The chemical problem at this site is to grip a surface that mixes greasy side chains, exposed backbone and scattered charges. The target is a DUF3343 domain-containing protein from the Cyanobacteriota/Melainabacteria group, and the binder is an antibody Fv. Every structure here is predicted, and each verdict on binding is computed from those models rather than measured.

Target sequence: MFNNFRNNEGPQRMRIIITFETTHKVLAAEKALKSAKEKNFRFRPTPTPPGLTDSVCGMALEILNKEQKQLIVDFLTSQQIAPQGVFEVER

Starting design: VH: EVQLVQSGPEVKKPGASIKVSCRASGYNIKYSEITWVRQAPGQGLEWMGWINMSSGKTNSAQKFQGRVTMTTDTSTSTAYMEVRSLRSDDTAVYYCARKLIKDIENPGLDYWGQGTLVTVSS VL: DIVMTQSPLSLPVTLGQPASISCRSSRGLVNSHGFISLNWFQQRPGQSPRRLIHNASTRESGVPDRFSGSGSRTDFTLKISRVEAEDVGVYYCMQAVEDPFTFGQGTKVEIK

Co-folded model of the target and the binder:
């Protein structure tokens, strides 16, 4: 086990959710990701699932291609739109 | 506002036990693991272990296995850590800290309690 | 266990001047999801630790932008661009890749 916080929950489908402190940051992140067309980021806006964080922001982004997790987070950080957190939740 | 509030300071004799409480507010404690970290006077931070507040599963550092028990009471949003067979070198400030279970960045320990000073002296 | 080594252990600094703290890990800190599980904490005198940075470079909410983290794999740095009086305290790096979480020894930042 490399990480006591990673939870392998078997064959269940998992969603990757990026949260932000404010709705403004969500919208900025969405715009930045769409503008980088050559990177083909696969994501969608989504209501923030319950139980992830203490954030009051009701909007989040879902990463639809799990192989892009780090690439998306690194890109957003380079754009000064760093996520609040990155979560794995059941569908 | 997330808060972790710990029980007050205690003085114990060698051989006694101590049970420190950590009450969470501002979020559902079942979304987290509560990690216990101690700091001897003038020393650095030492990880002791964690308890998953949803499952009750624990893991503790090898040096504490056998004399540390971590428990939970989700109805009161409280985690507990008990150290038995206290020695003078167990004198330290004991902290609880939060880790959100589903956070895959695995940043660890985003909120900390105020600390509980436990003094073990004869 | 992953060993975390900080330098310097004591860092006197003049107000308004930069400070730089090094943290080196005995193994790479990239987790199974591709994130760097390296954290920085500040402990002011008489207070609990406060997380400043996670994922090596991501600043926590409410942390002034004079704090920045950088580094990769095993070599990490915390910088304070202009030290203020309120920055006095001990700074710790911590890895959260695997149990037990391990801390650096701490770097005591003082004005002078």
């Amino acid at each position: 086990m490399f990480n006591n916080f990673r939870n392998n929950e078997g064959p269940q489908r998992m969603r990757i959710i990026i949260t932000f402190e404010t709705t403004h940051k969500v919208l900025a992140a969405e715009k930045a990701l769409k503008s980088a067309k050559e990177k083909n980021f696969r994501f969608r806006p989504t209501p923030t699932p319950p139980g992830l964080t203490d954030s009051v922001c009701g909007m989040a982004l879902e990463i639809l291609n799990k192989e892009q997790k780090q690439l998306i987070v690194d890109f957003l950080t380079s754009q000064q739109i760093a996520p609040q957190g990155v979560f794995e939740v059941e569908r | 506002e997330v808060q972790l509030v710990q029980s007050g300071p205690e003085v114990k004799k060698p051989g006694a036990s101590i049970k420190v409480s950590c009450r969470a507010s501002g979020y559902n404690i079942k979304y987290s693991e509560i990690t216990w970290v101690r700091q001897a006077p003038g020393q650095g931070l030492e990880w002791m272990g964690w308890i998953n507040m949803s499952s009750g599963k624990t893991n503790s550092a090898q040096k504490f296995q056998g004399r540390v028990t971590m428990t939970t009471d989700t109805s009161t949003s409280t985690a507990y850590m008990e150290v038995r067979s206290l020695r003078s070198d167990d004198t330290a400030v004991y902290y609880c800290a939060r880790k959100l279970i589903k956070d895959i960045e695995n940043p660890g320990l985003d909120y900390w309690g105020q600390g509980t000073l436990v003094t073990v002296s004869s | 266990d992953i060993v975390m080594t900080q330098s310097p252990l004591s860092l006197p600094v003049t107000l308004g001047q930069p400070a730089s703290i090094s943290c080196r890990s005995s193994r790479g800190l990239v987790n199974s999801h591709g994130f760097i599980s390296l954290n920085w904490f500040q402990q002011r005198p008489g207070q609990s630790p406060r997380r400043l940075i996670h994922n090596a470079s991501t600043r926590e909410s409410g942390v002034p932008d004079r704090f920045s983290g950088s580094g990769s794999r095993t070599d990490f740095t915390l910088k304070i661009s202009r030290v203020e009086a309120e920055d006095v305290g001990v700074y710790y790096c911590m890895q959260a890749v695997e149990d037990p979480f391990t801390f650096g020894q701490g770097t005591k930042v003082e004005i002078k």

Numbering runs sequentially along each chain. Binder residues are marked heavy or light, and unmarked residues belong to the target. The site spans a strand (Q84 to V89), a helix (K69, Q70, V73) and a loop (P50 to D54). At the start, heavy CDR-H3 lies along the strand, light H33 and light F35 meet the helix, and heavy R98 forms a salt bridge with D54. Each variant is made from, and compared with, the best design so far, called the incumbent.

What does heavy E33D, in CDR-H1, do?

Result: Predicted binding is reduced. Heavy E33 has no steady contact with the target, and the variant yields no trustworthy pose, so contacts cannot explain the loss. The shorter acid may support the binder's own loops less well, but that is a guess. The starting design stays.

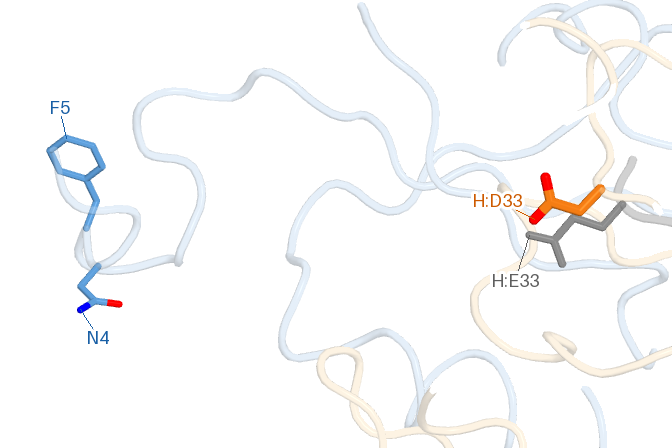
Heavy E33D is shown with target N4 and F5, with the old side chain gray, the new one orange and target residues blue. In every panel, a dashed line is a polar contact in that particular model; a bond that most other predictions lack is treated as absent in the text.

How does heavy Y111L, at the end of CDR-H3, fare?

Result: Predicted binding is essentially unchanged. The tyrosine only grazes D54, and leucine has no lasting contact. Such a marginal touch seems to contribute little, and the swap is not kept.

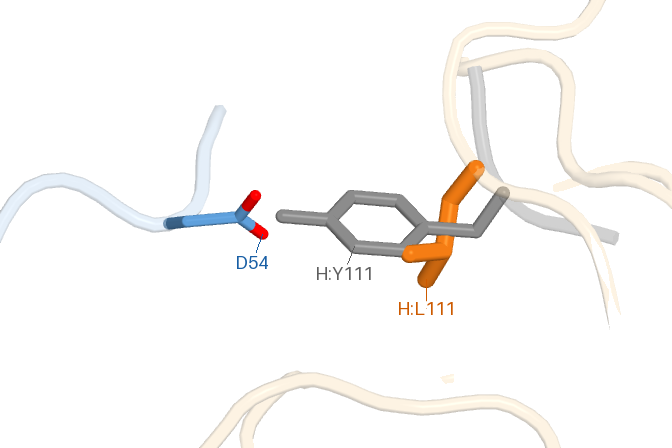
Heavy Y111L is shown with target D54.

What follows from heavy E105Y + light E60D?

Result: The pair is predicted to stabilize the complex. Heavy E105 packs only against V86, whereas the tyrosine covers V73, G85 and V86, bridging helix and strand. An aromatic ring plausibly suits this nonpolar patch better than a carboxylate does. The pose shifts, heavy N106 gains a hydrogen bond to the Q84 backbone, and heavy I104 leaves I16. Light position 60 has no steady contact either way, making the tyrosine the likelier cause, though neither swap is tested alone. Both enter the new incumbent.

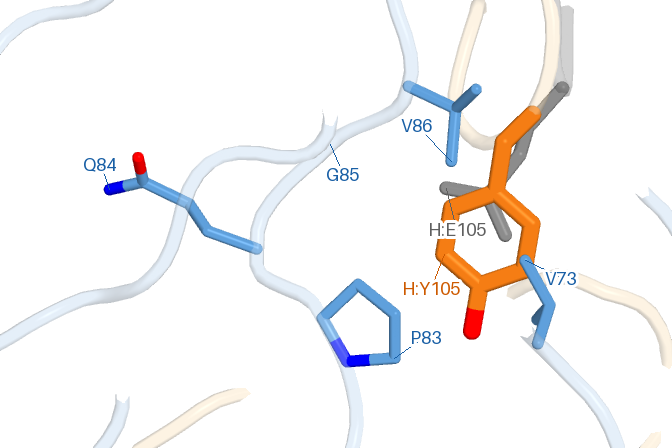
Heavy E105Y is shown with target V73, P83, Q84, G85 and V86.

What about light S32V + light P100L, in CDR-L1 and CDR-L3?

Result: Computed binding holds about level. Neither position engages the target steadily, before or after, so the added hydrophobic surface apparently finds no partner. The incumbent stands.

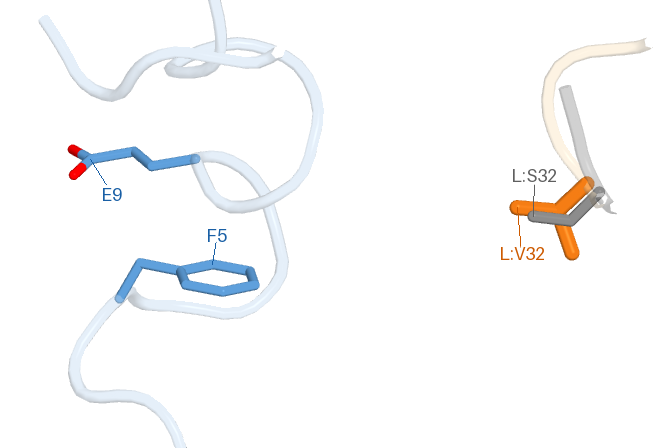
Light S32V is shown with target F5 and E9.

Where does heavy Y31N + heavy Y111F leave the design?

Result: Predicted binding stays about the same. Asparagine keeps the tyrosine's packing against G51 and adds a hydrogen bond to its backbone. Heavy Y111 donates a hydrogen bond to D54 in the current incumbent, but phenylalanine lacks the hydroxyl and merely brushes it. Gain and loss may cancel, or both may be small. Neither swap is retained.

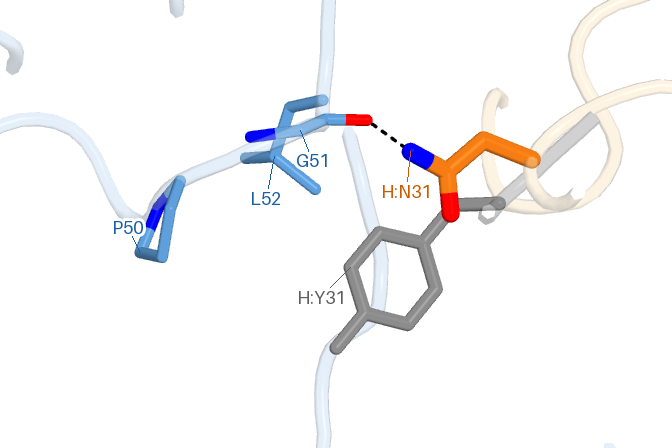
Heavy Y31N is shown with target P50, G51 and L52.

What happens with light H33W, in CDR-L1?

Result: Computed binding goes down sharply. The histidine both packs against K69 and hydrogen-bonds to it. Tryptophan spreads over I16, K69 and E88 but loses that bond, and heavy I104 loses its own contact with K69. The bulkier ring may crowd a spot better suited to a compact, polar one. Light H33 stays.

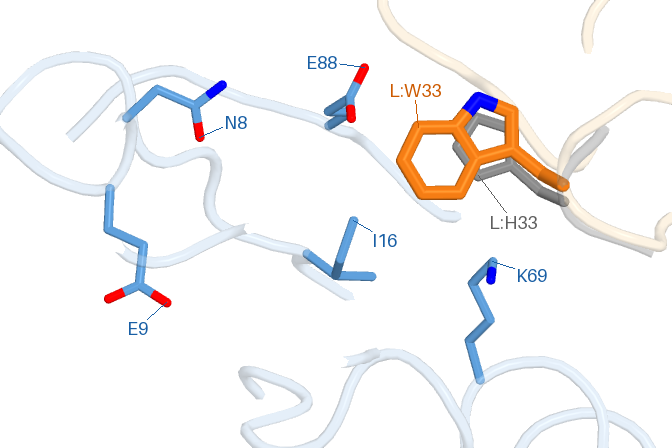
Light H33W is shown with target N8, E9, I16, K69 and E88.

And light F35R, in the same loop?

Result: This variant comes out far behind in the prediction. The phenylalanine rests on the helix at K69, Q70 and V73. With arginine there is no reliable pose, so its contacts are unknown. Losing a flat nonpolar face and bringing positive charge near K69 are both plausible costs. The swap is dropped.

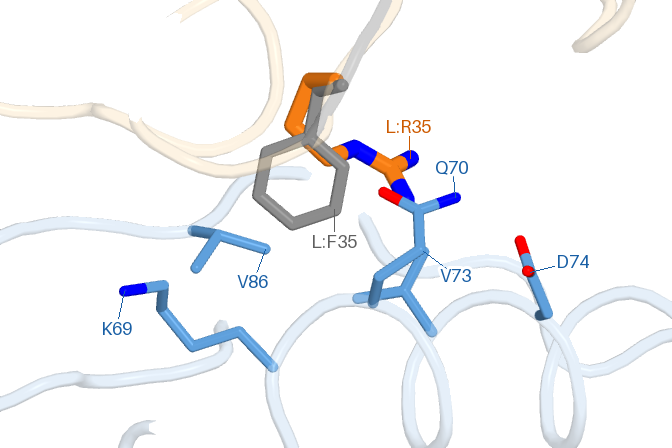
Light F35R, laid onto the earlier design's pose, is shown with target K69, Q70, V73, D74 and V86.

What is the effect of heavy L100H, in CDR-H3?

Result: Predicted binding is greatly improved. Leucine simply packs against F87, while histidine keeps that contact and adds a hydrogen bond to the L52 backbone. A ring with polar nitrogens seems well suited to a spot where an aromatic side chain meets exposed backbone. Heavy Y31 also gains packing against L52. The improvement comes despite heavy D110 approaching the like-charged D54, and despite lost hydrogen bonds from heavy N106 to Q84 and heavy Y111 to D54. This single swap makes the new incumbent.

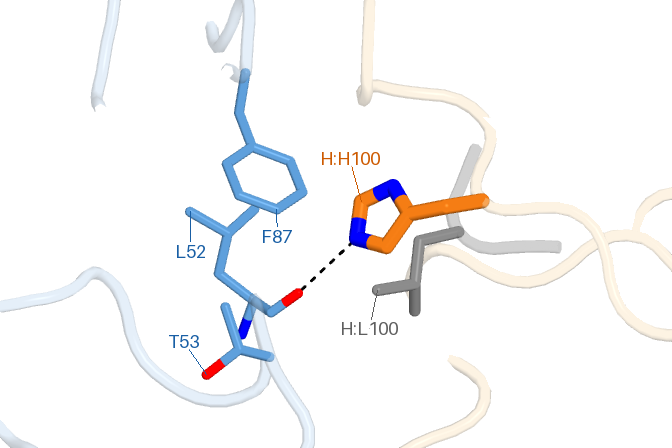
Heavy L100H is shown with target L52, T53 and F87.

How does heavy Y31R + heavy Y105Q compare?

Result: The pair is predicted to diminish binding severely. Arginine at heavy 31 keeps G51 and bonds to its backbone but gives up L52. Glutamine at heavy 105 keeps V86 but loses V73. Heavy N28 also comes off G51, and heavy K102 loses its backbone bond with E88 and its packing on V89. Since asparagine made similar contacts at heavy 31 without apparent harm, suspicion falls on heavy 105, although the swaps are not separated. Both are discarded.

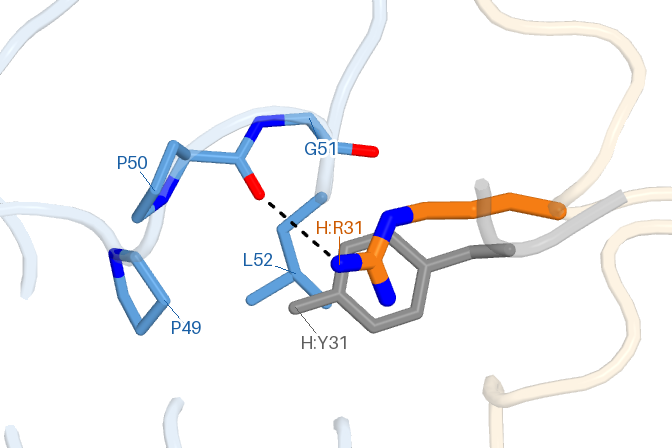
Heavy Y31R is shown with target P49, P50, G51 and L52.

What does light F35V do?

Result: It is predicted to destabilize the complex strongly. Phenylalanine here reaches K69, Q70, V73 and V86, while valine holds none of them. The pose shifts: heavy I104 and light H33 stop packing against K69, and heavy V2 leaves D54. New contacts of heavy I104 with F87 and E88, and a hydrogen bond from heavy Y105 to Q70, do not compensate. Taken with the arginine variant, this suggests the position needs both reach and a nonpolar face. Light F35 remains.

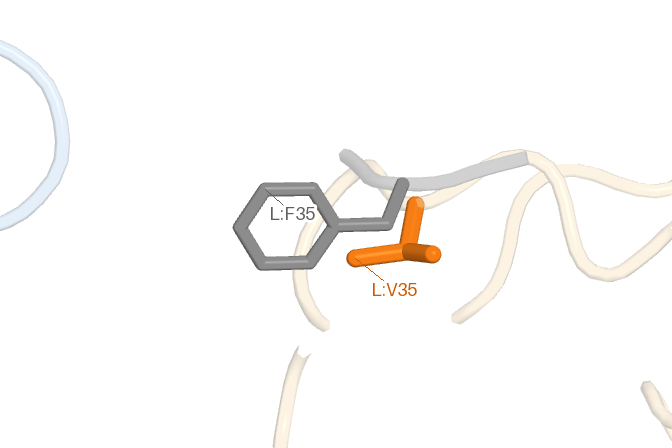
Light F35V is shown with the old binder laid onto the new pose and no target residue close enough to be drawn.

What comes of heavy Y27S + heavy D103N?

Result: Computed binding goes up. Heavy 27 only skims D54 as either residue. Heavy 103 still packs against F87 but loses a hydrogen bond to the V86 backbone, and light F35 slips off V86. Meanwhile heavy N28 gains a hydrogen bond to the G51 backbone, and heavy N106 recovers its bond to the Q84 backbone. Removing a charge beside F87 may help, as may the room freed in CDR-H1, but the credit cannot be divided. Both swaps pass into the incumbent.

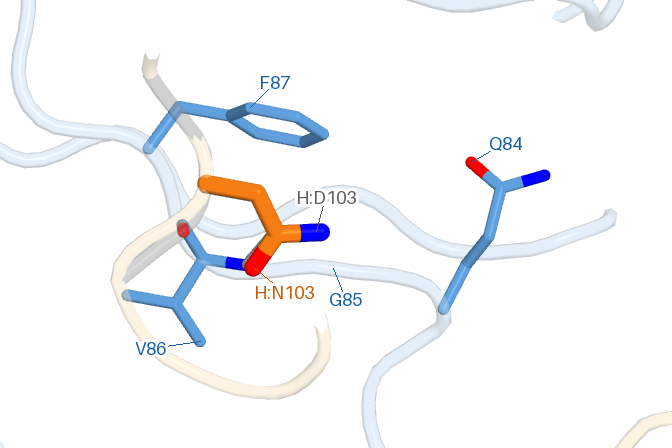
Heavy D103N is shown with target Q84, G85, V86 and F87.

How does heavy Y105R + light T58S perform?

Result: Predicted binding is reduced by a wide margin. Arginine retains V86 but loses V73 and G85, while serine at light 58 gives up faint contacts with T77 and A82. The hydrogen bonds from heavy N28 and heavy N106 disappear, as does heavy V2's packing on D54. Light H33 gains a backbone bond to K69 and light F35 regains V86, to no avail. Glutamate, glutamine and arginine at heavy 105 all miss V73, which points to the ring's importance, though each comparison includes another swap. The incumbent holds.

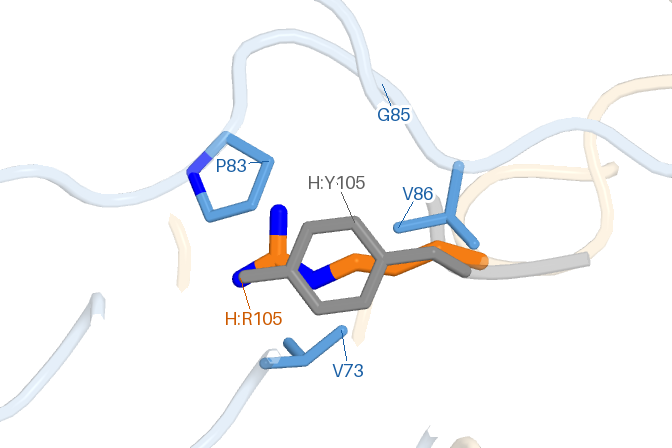
Heavy Y105R is shown with target V73, P83, G85 and V86.

What about heavy S27R + heavy Y31W, both in CDR-H1?

Result: The variant comes out roughly even in the prediction. Arginine packs against D54 without forming a salt bridge, while heavy V2 loses that residue. Tryptophan covers G51 and L52 just as tyrosine does, and heavy N28 trades G51, hydrogen bond included, for L52 and T53. Contacts appear to be reshuffled with no net gain, and neither swap is adopted.

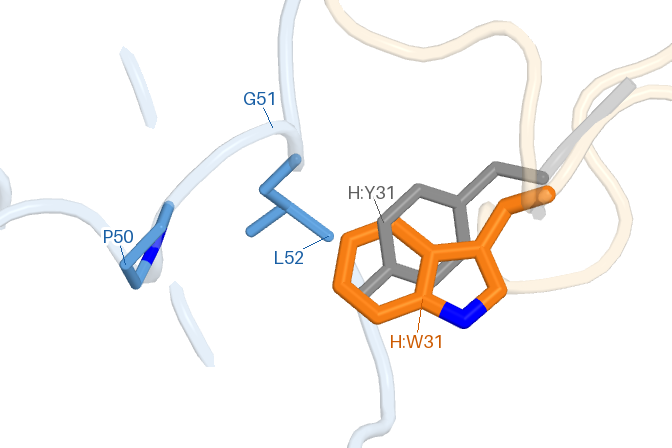
Heavy Y31W is shown with target P50, G51 and L52.

What follows from heavy K102T + heavy N103I, in CDR-H3?

Result: Computed binding goes down steeply. The local contacts do not explain this: threonine keeps the backbone bond with E88 and the packing on V89, and isoleucine still meets F87. Elsewhere, heavy Y105 gains a backbone bond with V86, but the hydrogen bonds from heavy N28 to G51 and light S61 to E21 are lost. Adjacent beta-branched residues might strain the loop, or the lysine's charge might matter near E88. Both swaps are set aside.

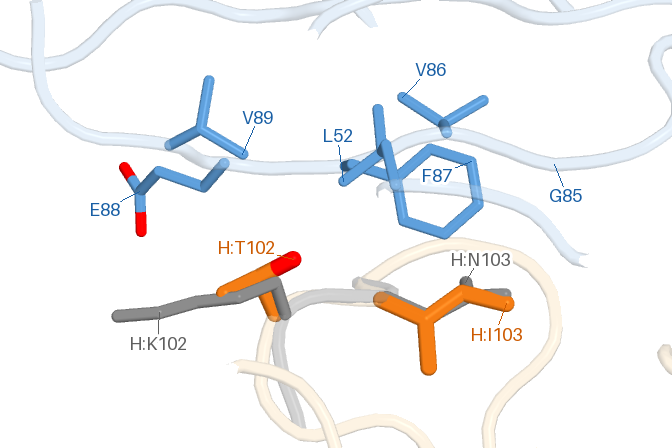
Heavy K102T + heavy N103I is shown with target L52, G85, V86, F87, E88 and V89.

What does heavy Y31F do?

Result: Predicted binding is much as before. Phenylalanine packs against G51 and L52 like tyrosine, so the hydroxyl appears dispensable. The incumbent is kept.

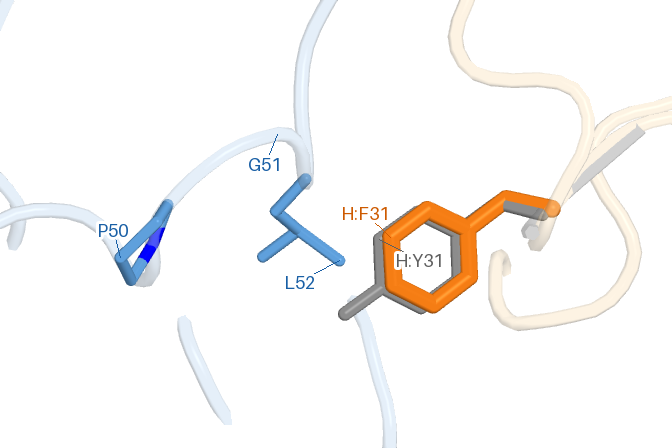
Heavy Y31F is shown with target P50, G51 and L52.

The best design overall carries heavy Y27S + heavy L100H + heavy D103N + heavy E105Y + light E60D. Its interface is modelled with confidence, and it comes out far ahead of the start in the prediction.

Final design: VH: EVQLVQSGPEVKKPGASIKVSCRASGSNIKYSEITWVRQAPGQGLEWMGWINMSSGKTNSAQKFQGRVTMTTDTSTSTAYMEVRSLRSDDTAVYYCARKHIKNIYNPGLDYWGQGTLVTVSS VL: DIVMTQSPLSLPVTLGQPASISCRSSRGLVNSHGFISLNWFQQRPGQSPRRLIHNASTRDSGVPDRFSGSGSRTDFTLKISRVEAEDVGVYYCMQAVEDPFTFGQGTKVEIK

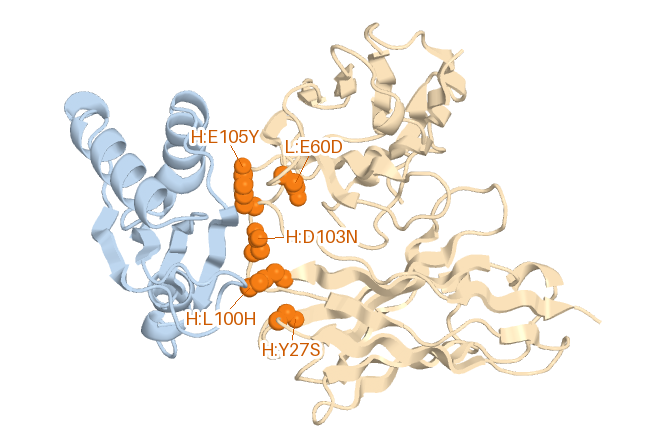
The whole final complex is shown with the target pale blue, the binder pale orange and the side chains that differ from the start as orange spheres.

For this target, the predictions favor a CDR-H3 that pairs backbone to backbone with the strand, through heavy K102 at E88 and heavy I104 at V86. They favor histidine at heavy 100, the clearest single gain, packing against F87 while bonding to the L52 backbone. Around V73 they favor aromatic rings, light F35 and probably heavy Y105, with a compact light H33 beside K69. The salt bridge from heavy R98 to D54 is present at both start and finish, though never tested. Heavy 27, 31 and 111 look tolerant, and neutral asparagine at heavy 103 accompanies a gain.

The predictions argue against arginine or valine at light 35, tryptophan at light 33 and aspartate at heavy 33. Less certainly, because the swaps come in pairs, they disfavor flexible polar side chains at heavy 105 and threonine with isoleucine at heavy 102 and 103.